Q: The target is dihydroneopterin aldolase: MKPFDEPFAAIDGPRLRGRGWSVFVDELKVPARVGIHAHEHEAPQPIVIDARLEYRCEPSEQGEWIDYDGYCARIASYLAHKPHTRLLETLVADIAALSFREWPALESLTLSVHKPKIRPGTKRVGVSLDWTRGDYLRWTGAAGQI

The starting antibody Fv, numbered sequentially along each chain, is: VH: QVQLQQSGADLVRPGASVKLSCTASGFTITKFLIHWVKQRPEQGLEWIGRIAPIEGLTKYAPKFQDKATLTADTSSNTAYLQLSSLTSEDTAVYYCGRNFLISSWGQGTTLTVSS VL: DIVMTQSQKLMSTSVGDRVSITCKASQIVGTLLAWYQQKPGQSPKPLIYLASKRYTGVPDRFTGSGSGTDFTLTINNVQSDDLADYFCLQNIDLPLTFGAGTKLELK

Predicted complex (target, then binder):
Amino acid sequence: MKPFDEPFAAIDGPRLRGRGWSVFVDELKVPARVGIHAHEHEAPQPIVIDARLEYRCEPSEQGEWIDYDGYCARIASYLAHKPHTRLLETLVADIAALSFREWPALESLTLSVHKPKIRPGTKRVGVSLDWTRGDYLRWTGAAGQI
Amino acid sequence: QVQLQQSGADLVRPGASVKLSCTASGFTITKFLIHWVKQRPEQGLEWIGRIAPIEGLTKYAPKFQDKATLTADTSSNTAYLQLSSLTSEDTAVYYCGRNFLISSWGQGTTLTVSS
Amino acid sequence: DIVMTQSQKLMSTSVGDRVSITCKASQIVGTLLAWYQQKPGQSPKPLIYLASKRYTGVPDRFTGSGSGTDFTLTINNVQSDDLADYFCLQNIDLPLTFGAGTKLELK
Repeated sequence: MKPFDEPFAAIDGPRLRGRGWSVFVDELKVPARVGIHAHEHEAPQPIVIDARLEYRCEPSEQGEWIDYDGYCARIASYLAHKPHTRLLETLVADIAALSFREWPALESLTLSVHKPKIRPGTKRVGVSLDWTRGDYLRWTGAAGQI
Repeated sequence: QVQLQQSGADLVRPGASVKLSCTASGFTITKFLIHWVKQRPEQGLEWIGRIAPIEGLTKYAPKFQDKATLTADTSSNTAYLQLSSLTSEDTAVYYCGRNFLISSWGQGTTLTVSS
Repeated sequence: DIVMTQSQKLMSTSVGDRVSITCKASQIVGTLLAWYQQKPGQSPKPLIYLASKRYTGVPDRFTGSGSGTDFTLTINNVQSDDLADYFCLQNIDLPLTFGAGTKLELK
């Protein structure tokens, strides 16, 4: 049996060294059709979105990185055309799926949504989601379910 | 340098199928959406569809739903457009493009469908 | 489908002029609009994305403006190399749709 005496050159294959970028969006305020109460079905209400997008961009790939203005514009347009969503949890998952679907470079996403109204005794309440691309693929691919 | 290299011009008979290729260099196709666009001199530009090669997810314009099939081979960094049941209406230049708002374009492939 | 209308199919100009090429969407597209330049026998060249942002390498005499439904590509100090077809693209909804184009030529 021949011994393996090759170095770890393959570790540095075609991919350049270094880690990815983290782009964040704080307090994106957009109207959305969301909620379970009767009055919430009458018109869109303001929601507040916080997002942190993690991805990798090679130095030679000009314009590859996620443009946060484009991301914000797409989220706003998506919500403007989205049918009414009952649960914030569903809305957050839908925004997350859109993010991974339309930005293939995205490796992980932290996403929070809250309504700006204040519940007595709290500053704000909302839903947060933390997905890797693996989590997204399991959500959409394996189940095909809601 | 970002480049999309498309396959050469092709002349095919009506009723046949053809598979056009788009090979990426300077980037990995699994990081982007790959679009396909048809151009005819008097008809302008028509979006055929897109593929996300990372998961094979495709979207098609309704006009091309039964005409075009988009695939990708991540090991060769290549996207493909297959066109079936060719007619003279399929004579065109076909472009591939990458990214959300098509930021880079291939050089185009001229397809001629002639008896 | 969202119809992108470029009402001027042909515009005549002189070197040094300022020209404005318009694109009107049949529905609100916000800022999800791009502009391209194409010369005969060549692939489209990207100019503007997100309605107003220039791609790297695009001269600053090219400017994009507008939001919602009405968009303008302005070329200041037109040069002979700017004589080409110009068209817009929306990406708010599928299918993606292009304007029919505006050809810029010398008087």

A: All structures and outcomes here are computed, with each mutation's effect inferred from a predicted interface rather than measured.

Q: Does VH L33A improve predicted binding?

A: No, it is predicted to bind far worse. VH Leu33, in CDR-H1, rests against target Glu102 and Pro104, and with alanine no reliable pose emerges. Leucine's nonpolar bulk probably helps seat the antibody on this loop.

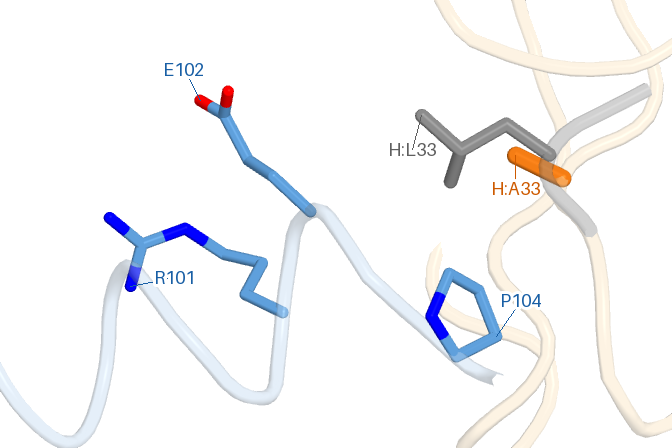
VH L33A, overlaid on the parent's pose near target Arg101, Glu102 and Pro104, with the old side chain gray, the new one orange and target residues blue. Only one of the repeated predictions is pictured each time, with dashes for its possible hydrogen bonds; the description keeps to bonds found in a majority of the models.

Q: Is modelled binding worse or better with VH K31R?

A: Neither; it is about the same, so the parent stays. VH Lys31 forms a salt bridge with target Glu61 and a backbone hydrogen bond with Ala105. Arginine keeps both and adds a hydrogen bond to the backbone of target Arg56, but the two nearby positive charges may offset that gain.

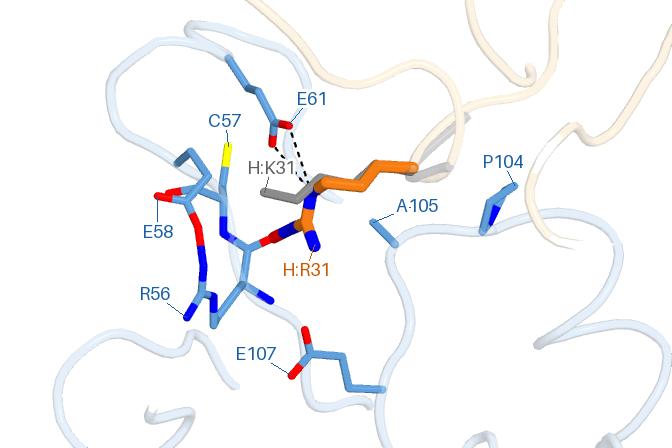
VH K31R with target residues including Arg56, Glu61 and Ala105.

Q: Is VH K31Y a predicted upgrade over the parent?

A: No, it's a downgrade, and the model cannot place the mutant with confidence. Tyrosine lacks the positive charge that lets lysine and arginine pair with target Glu61, which may explain the loss.

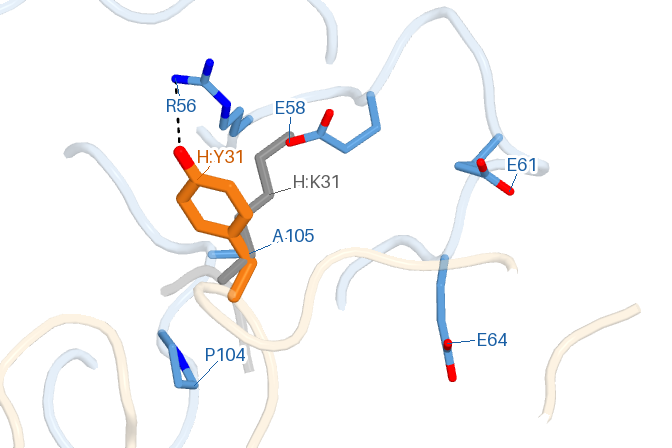
VH K31Y with target residues including Glu61, Glu64 and Ala105.

Q: How is VH R50V expected to fare against the parent?

A: It fares far worse. VH Arg50, in CDR-H2, forms a salt bridge with target Glu102, whereas the valine mutant has no dependable pose. Losing the charge, the long reach or both could be responsible.

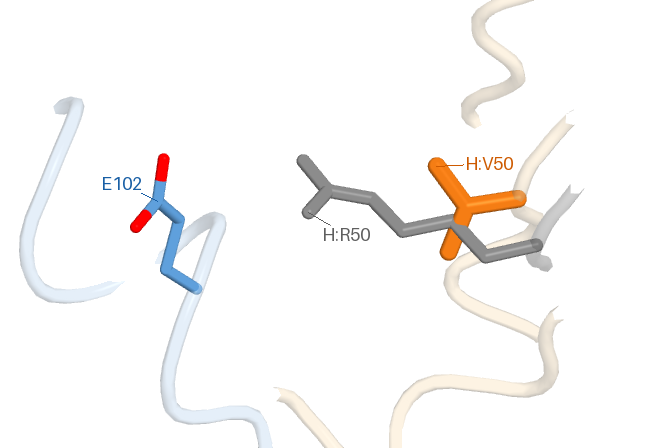
VH R50V beside target Glu102.

Q: What happens to predicted affinity with VH L57D?

A: It rises, and this mutant becomes the parent. VH Leu57, in CDR-H2, lies against target Arg101, while aspartate only grazes it. A negative charge may suit that basic neighbor better than a greasy side chain does, although no salt bridge appears.

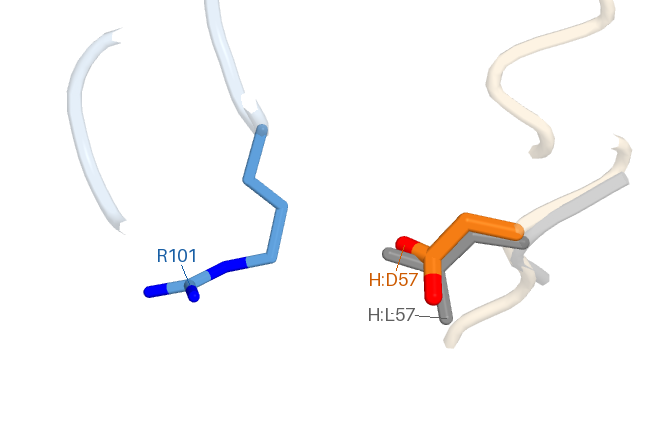
VH L57D beside target Arg101.

Q: Does VH T30L make the new parent bind better in the model?

A: No, modelled binding is far worse. Threonine and leucine at this CDR-H1 position both merely brush target Pro104, so the contacts don't explain the drop.

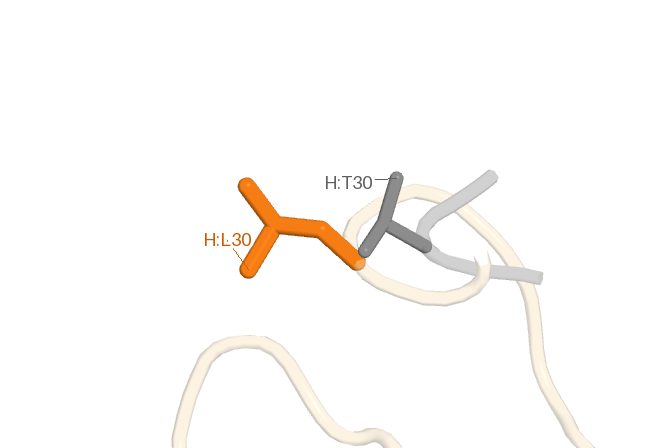
VH T30L, with no target residue close enough to draw.

Q: Is predicted binding worse or better with VL L50Y?

A: Far worse. VL Leu50, in CDR-L2, sits against Asp69 and Gly70 of a target helix. Tyrosine keeps Gly70 but trades Asp69 for Asp67, and VL Tyr55 picks up target Gln62. The larger ring may spoil a close fit against the helix, which the new contacts don't repay.

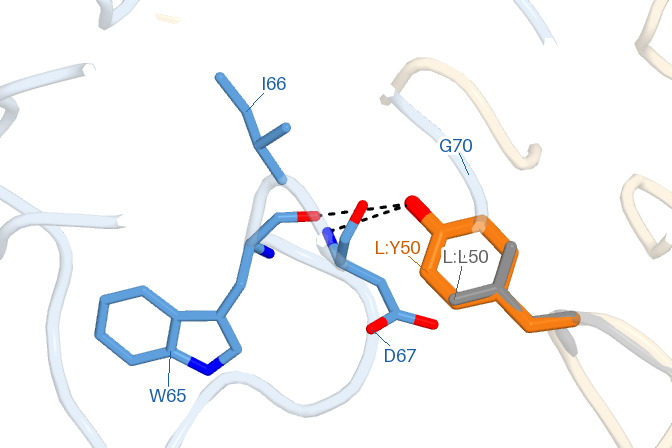
VL L50Y near target Trp65, Ile66, Asp67 and Gly70, with the parent overlaid on the mutant's pose.

Q: Is VH E55L an upgrade for computed binding?

A: No, it's a large downgrade. In the current parent, VH Glu55 of CDR-H2 forms a salt bridge with target Arg133 and touches Leu137. Leucine keeps only the Leu137 contact, and VH Phe32 also loses target Glu64. Replacing an acid with a hydrocarbon beside an arginine is the likely cost.

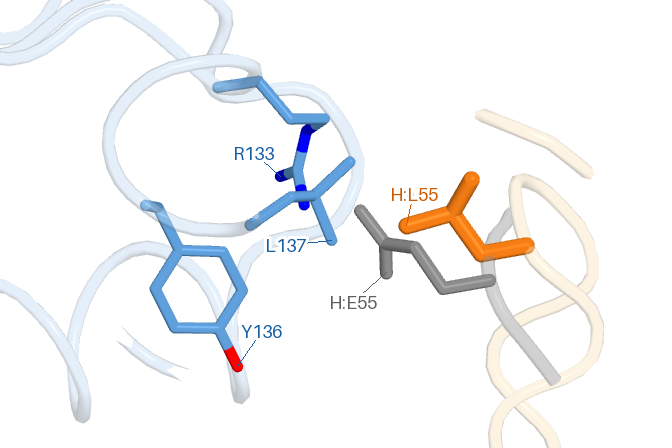
VH E55L with target Arg133, Tyr136 and Leu137.

Q: How does VL L94P fare in the predictions?

A: It fares better and is carried forward. Neither residue at this CDR-L3 position makes lasting contact with the target. Proline might stiffen the loop in a useful shape, but the contacts offer no explanation.

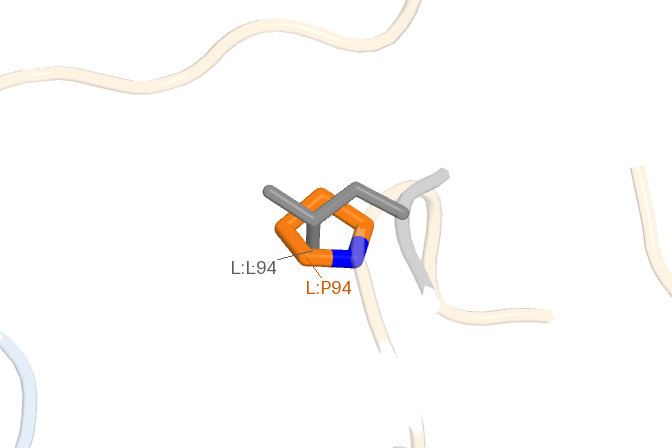
VL L94P, with no target residue near enough to show.

Q: What happens to expected affinity when VL I92S is introduced?

A: It rises, making this the new parent. VL Ile92, also in CDR-L3, leans on target Ser77 and His81. Serine makes backbone hydrogen bonds with target Arg74 and Ser77, while neighboring VL Asp93 now meets His81. The smaller side chain probably lets the loop settle against the helix.

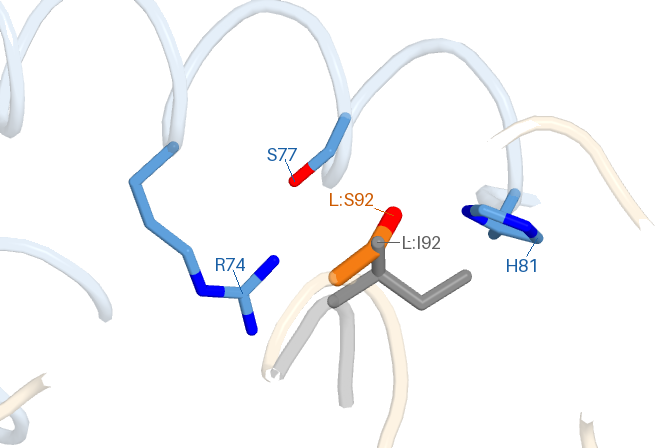
VL I92S with target Arg74, Ser77 and His81.

Q: Does VH K31R improve predicted binding in this parent?

A: No, it stays about the same. Both residues here hydrogen-bond to the backbone of target Arg56, pair with Glu61 and touch Ala105. Arginine adds contact with target Glu58. Elsewhere, VH Phe32 reaches target Glu61, and VH Asn99 and Ser103 hydrogen-bond to target Glu64. These extra contacts bring no clear gain, so lysine stays.

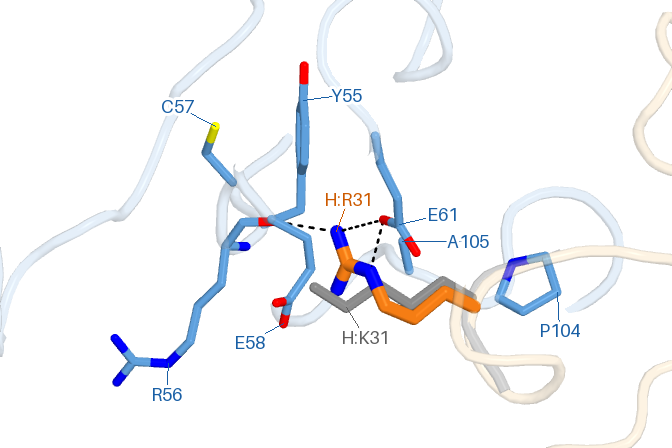
VH K31R with target residues including Arg56, Glu58, Glu61 and Ala105.

Q: Is computed binding worse or better with VH E55D?

A: Neither; it is essentially unchanged, and glutamate stays. The shorter aspartate loses the salt bridge and only skims target Arg133, Tyr136 and Leu137. Given the leucine result, a negative or polar side chain seems to matter more here than the bridge itself.

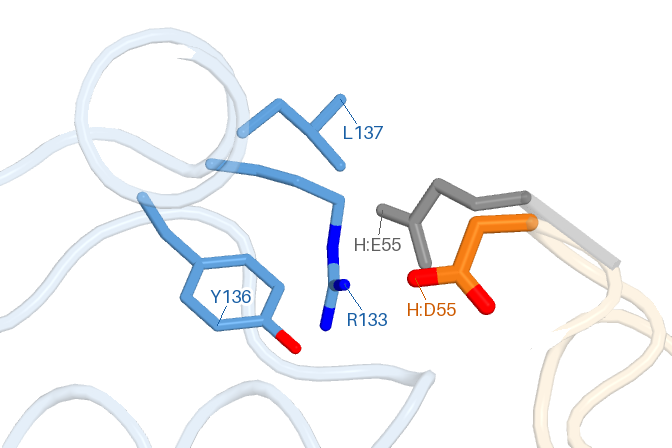
VH E55D with target Arg133, Tyr136 and Leu137.

Q: Is VL Y55W a predicted upgrade?

A: No, it's a sideways move and isn't kept. Neither aromatic residue at this CDR-L2 position engages the target consistently, so the larger ring apparently has little to add.

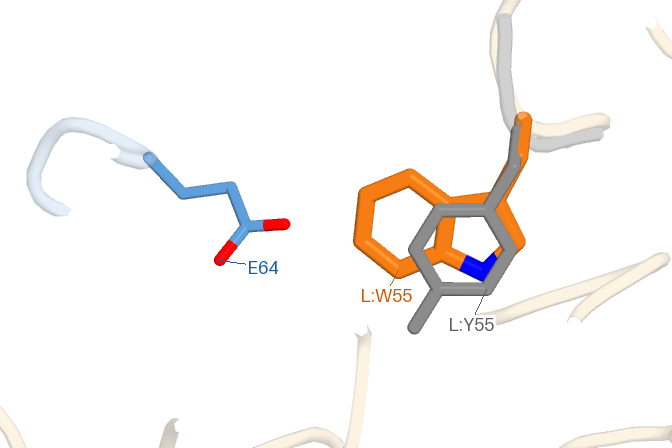
VL Y55W near target Glu64.

Q: How is VL G30S expected to compare with the parent?

A: It fares about equally, so the parent is retained. VL Gly30, in CDR-L1, has no stable target contact, and serine just brushes target Ala73. The pose shifts and VH Phe100 loses target Trp103, with little net effect.

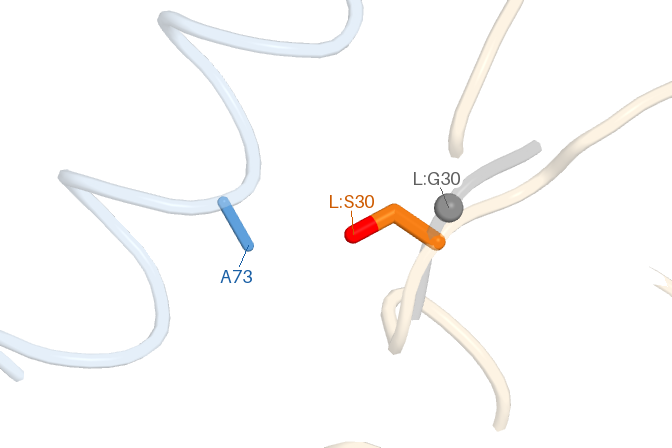
VL G30S near target Ala73.

Q: What happens to modelled affinity with VH F100Y?

A: It holds steady, and phenylalanine stays. VH Phe100, in CDR-H3, rests on target Trp103. Tyrosine instead hydrogen-bonds to target Asp67 and touches Gly70, seemingly an even trade of aromatic packing for a polar contact.

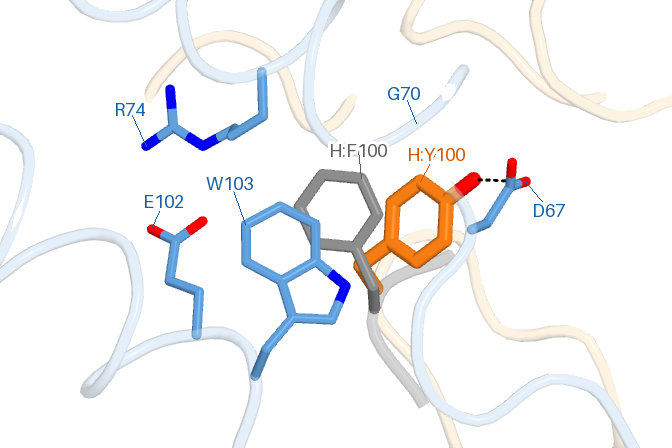
VH F100Y with target residues including Asp67, Gly70 and Trp103.

Q: Which design is best overall?

A: The one carrying VH L57D + VL I92S + VL L94P. It has a confidently modelled interface and is predicted to bind far better than the starting antibody.

Its sequence is: VH: QVQLQQSGADLVRPGASVKLSCTASGFTITKFLIHWVKQRPEQGLEWIGRIAPIEGDTKYAPKFQDKATLTADTSSNTAYLQLSSLTSEDTAVYYCGRNFLISSWGQGTTLTVSS VL: DIVMTQSQKLMSTSVGDRVSITCKASQIVGTLLAWYQQKPGQSPKPLIYLASKRYTGVPDRFTGSGSGTDFTLTINNVQSDDLADYFCLQNSDPPLTFGAGTKLELK

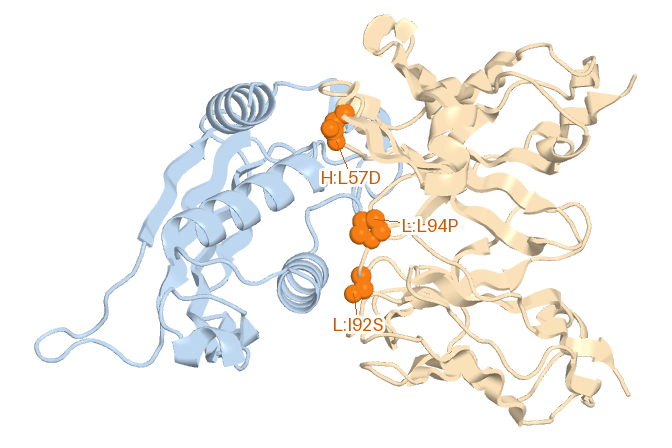
The final complex, with the target pale blue, the antibody pale orange and side chains that differ from the start as orange spheres.

Q: What does this target want from a binder?

A: The predictions favor nonpolar packing bordered by complementary charges. VH Leu33 covers target Glu102 and Pro104, VL Leu50 fits against target Asp69 and Gly70, and VH position 100 accepts phenylalanine or tyrosine.

VH position 31 favors lysine or arginine facing target Glu61, while VH positions 55 and 57 favor acids near target Arg133 and Arg101, respectively. VH Arg98 and VL Lys53 also pair with target Glu64 and Asp69, though neither was varied. In CDR-L3, the predictions favor a small serine at VL position 92, beside target Arg74 and Ser77, and proline at VL position 94.

They disfavor shrinking VH Leu33 to alanine, tyrosine at VL position 50 or VH position 31, and leucine at VH position 30 or 55. Valine in place of VH Arg50 is also disfavored, although the final model shows that arginine near the like charge of target Arg101, without its original salt bridge. Extra contacts alone do not ensure better predicted binding.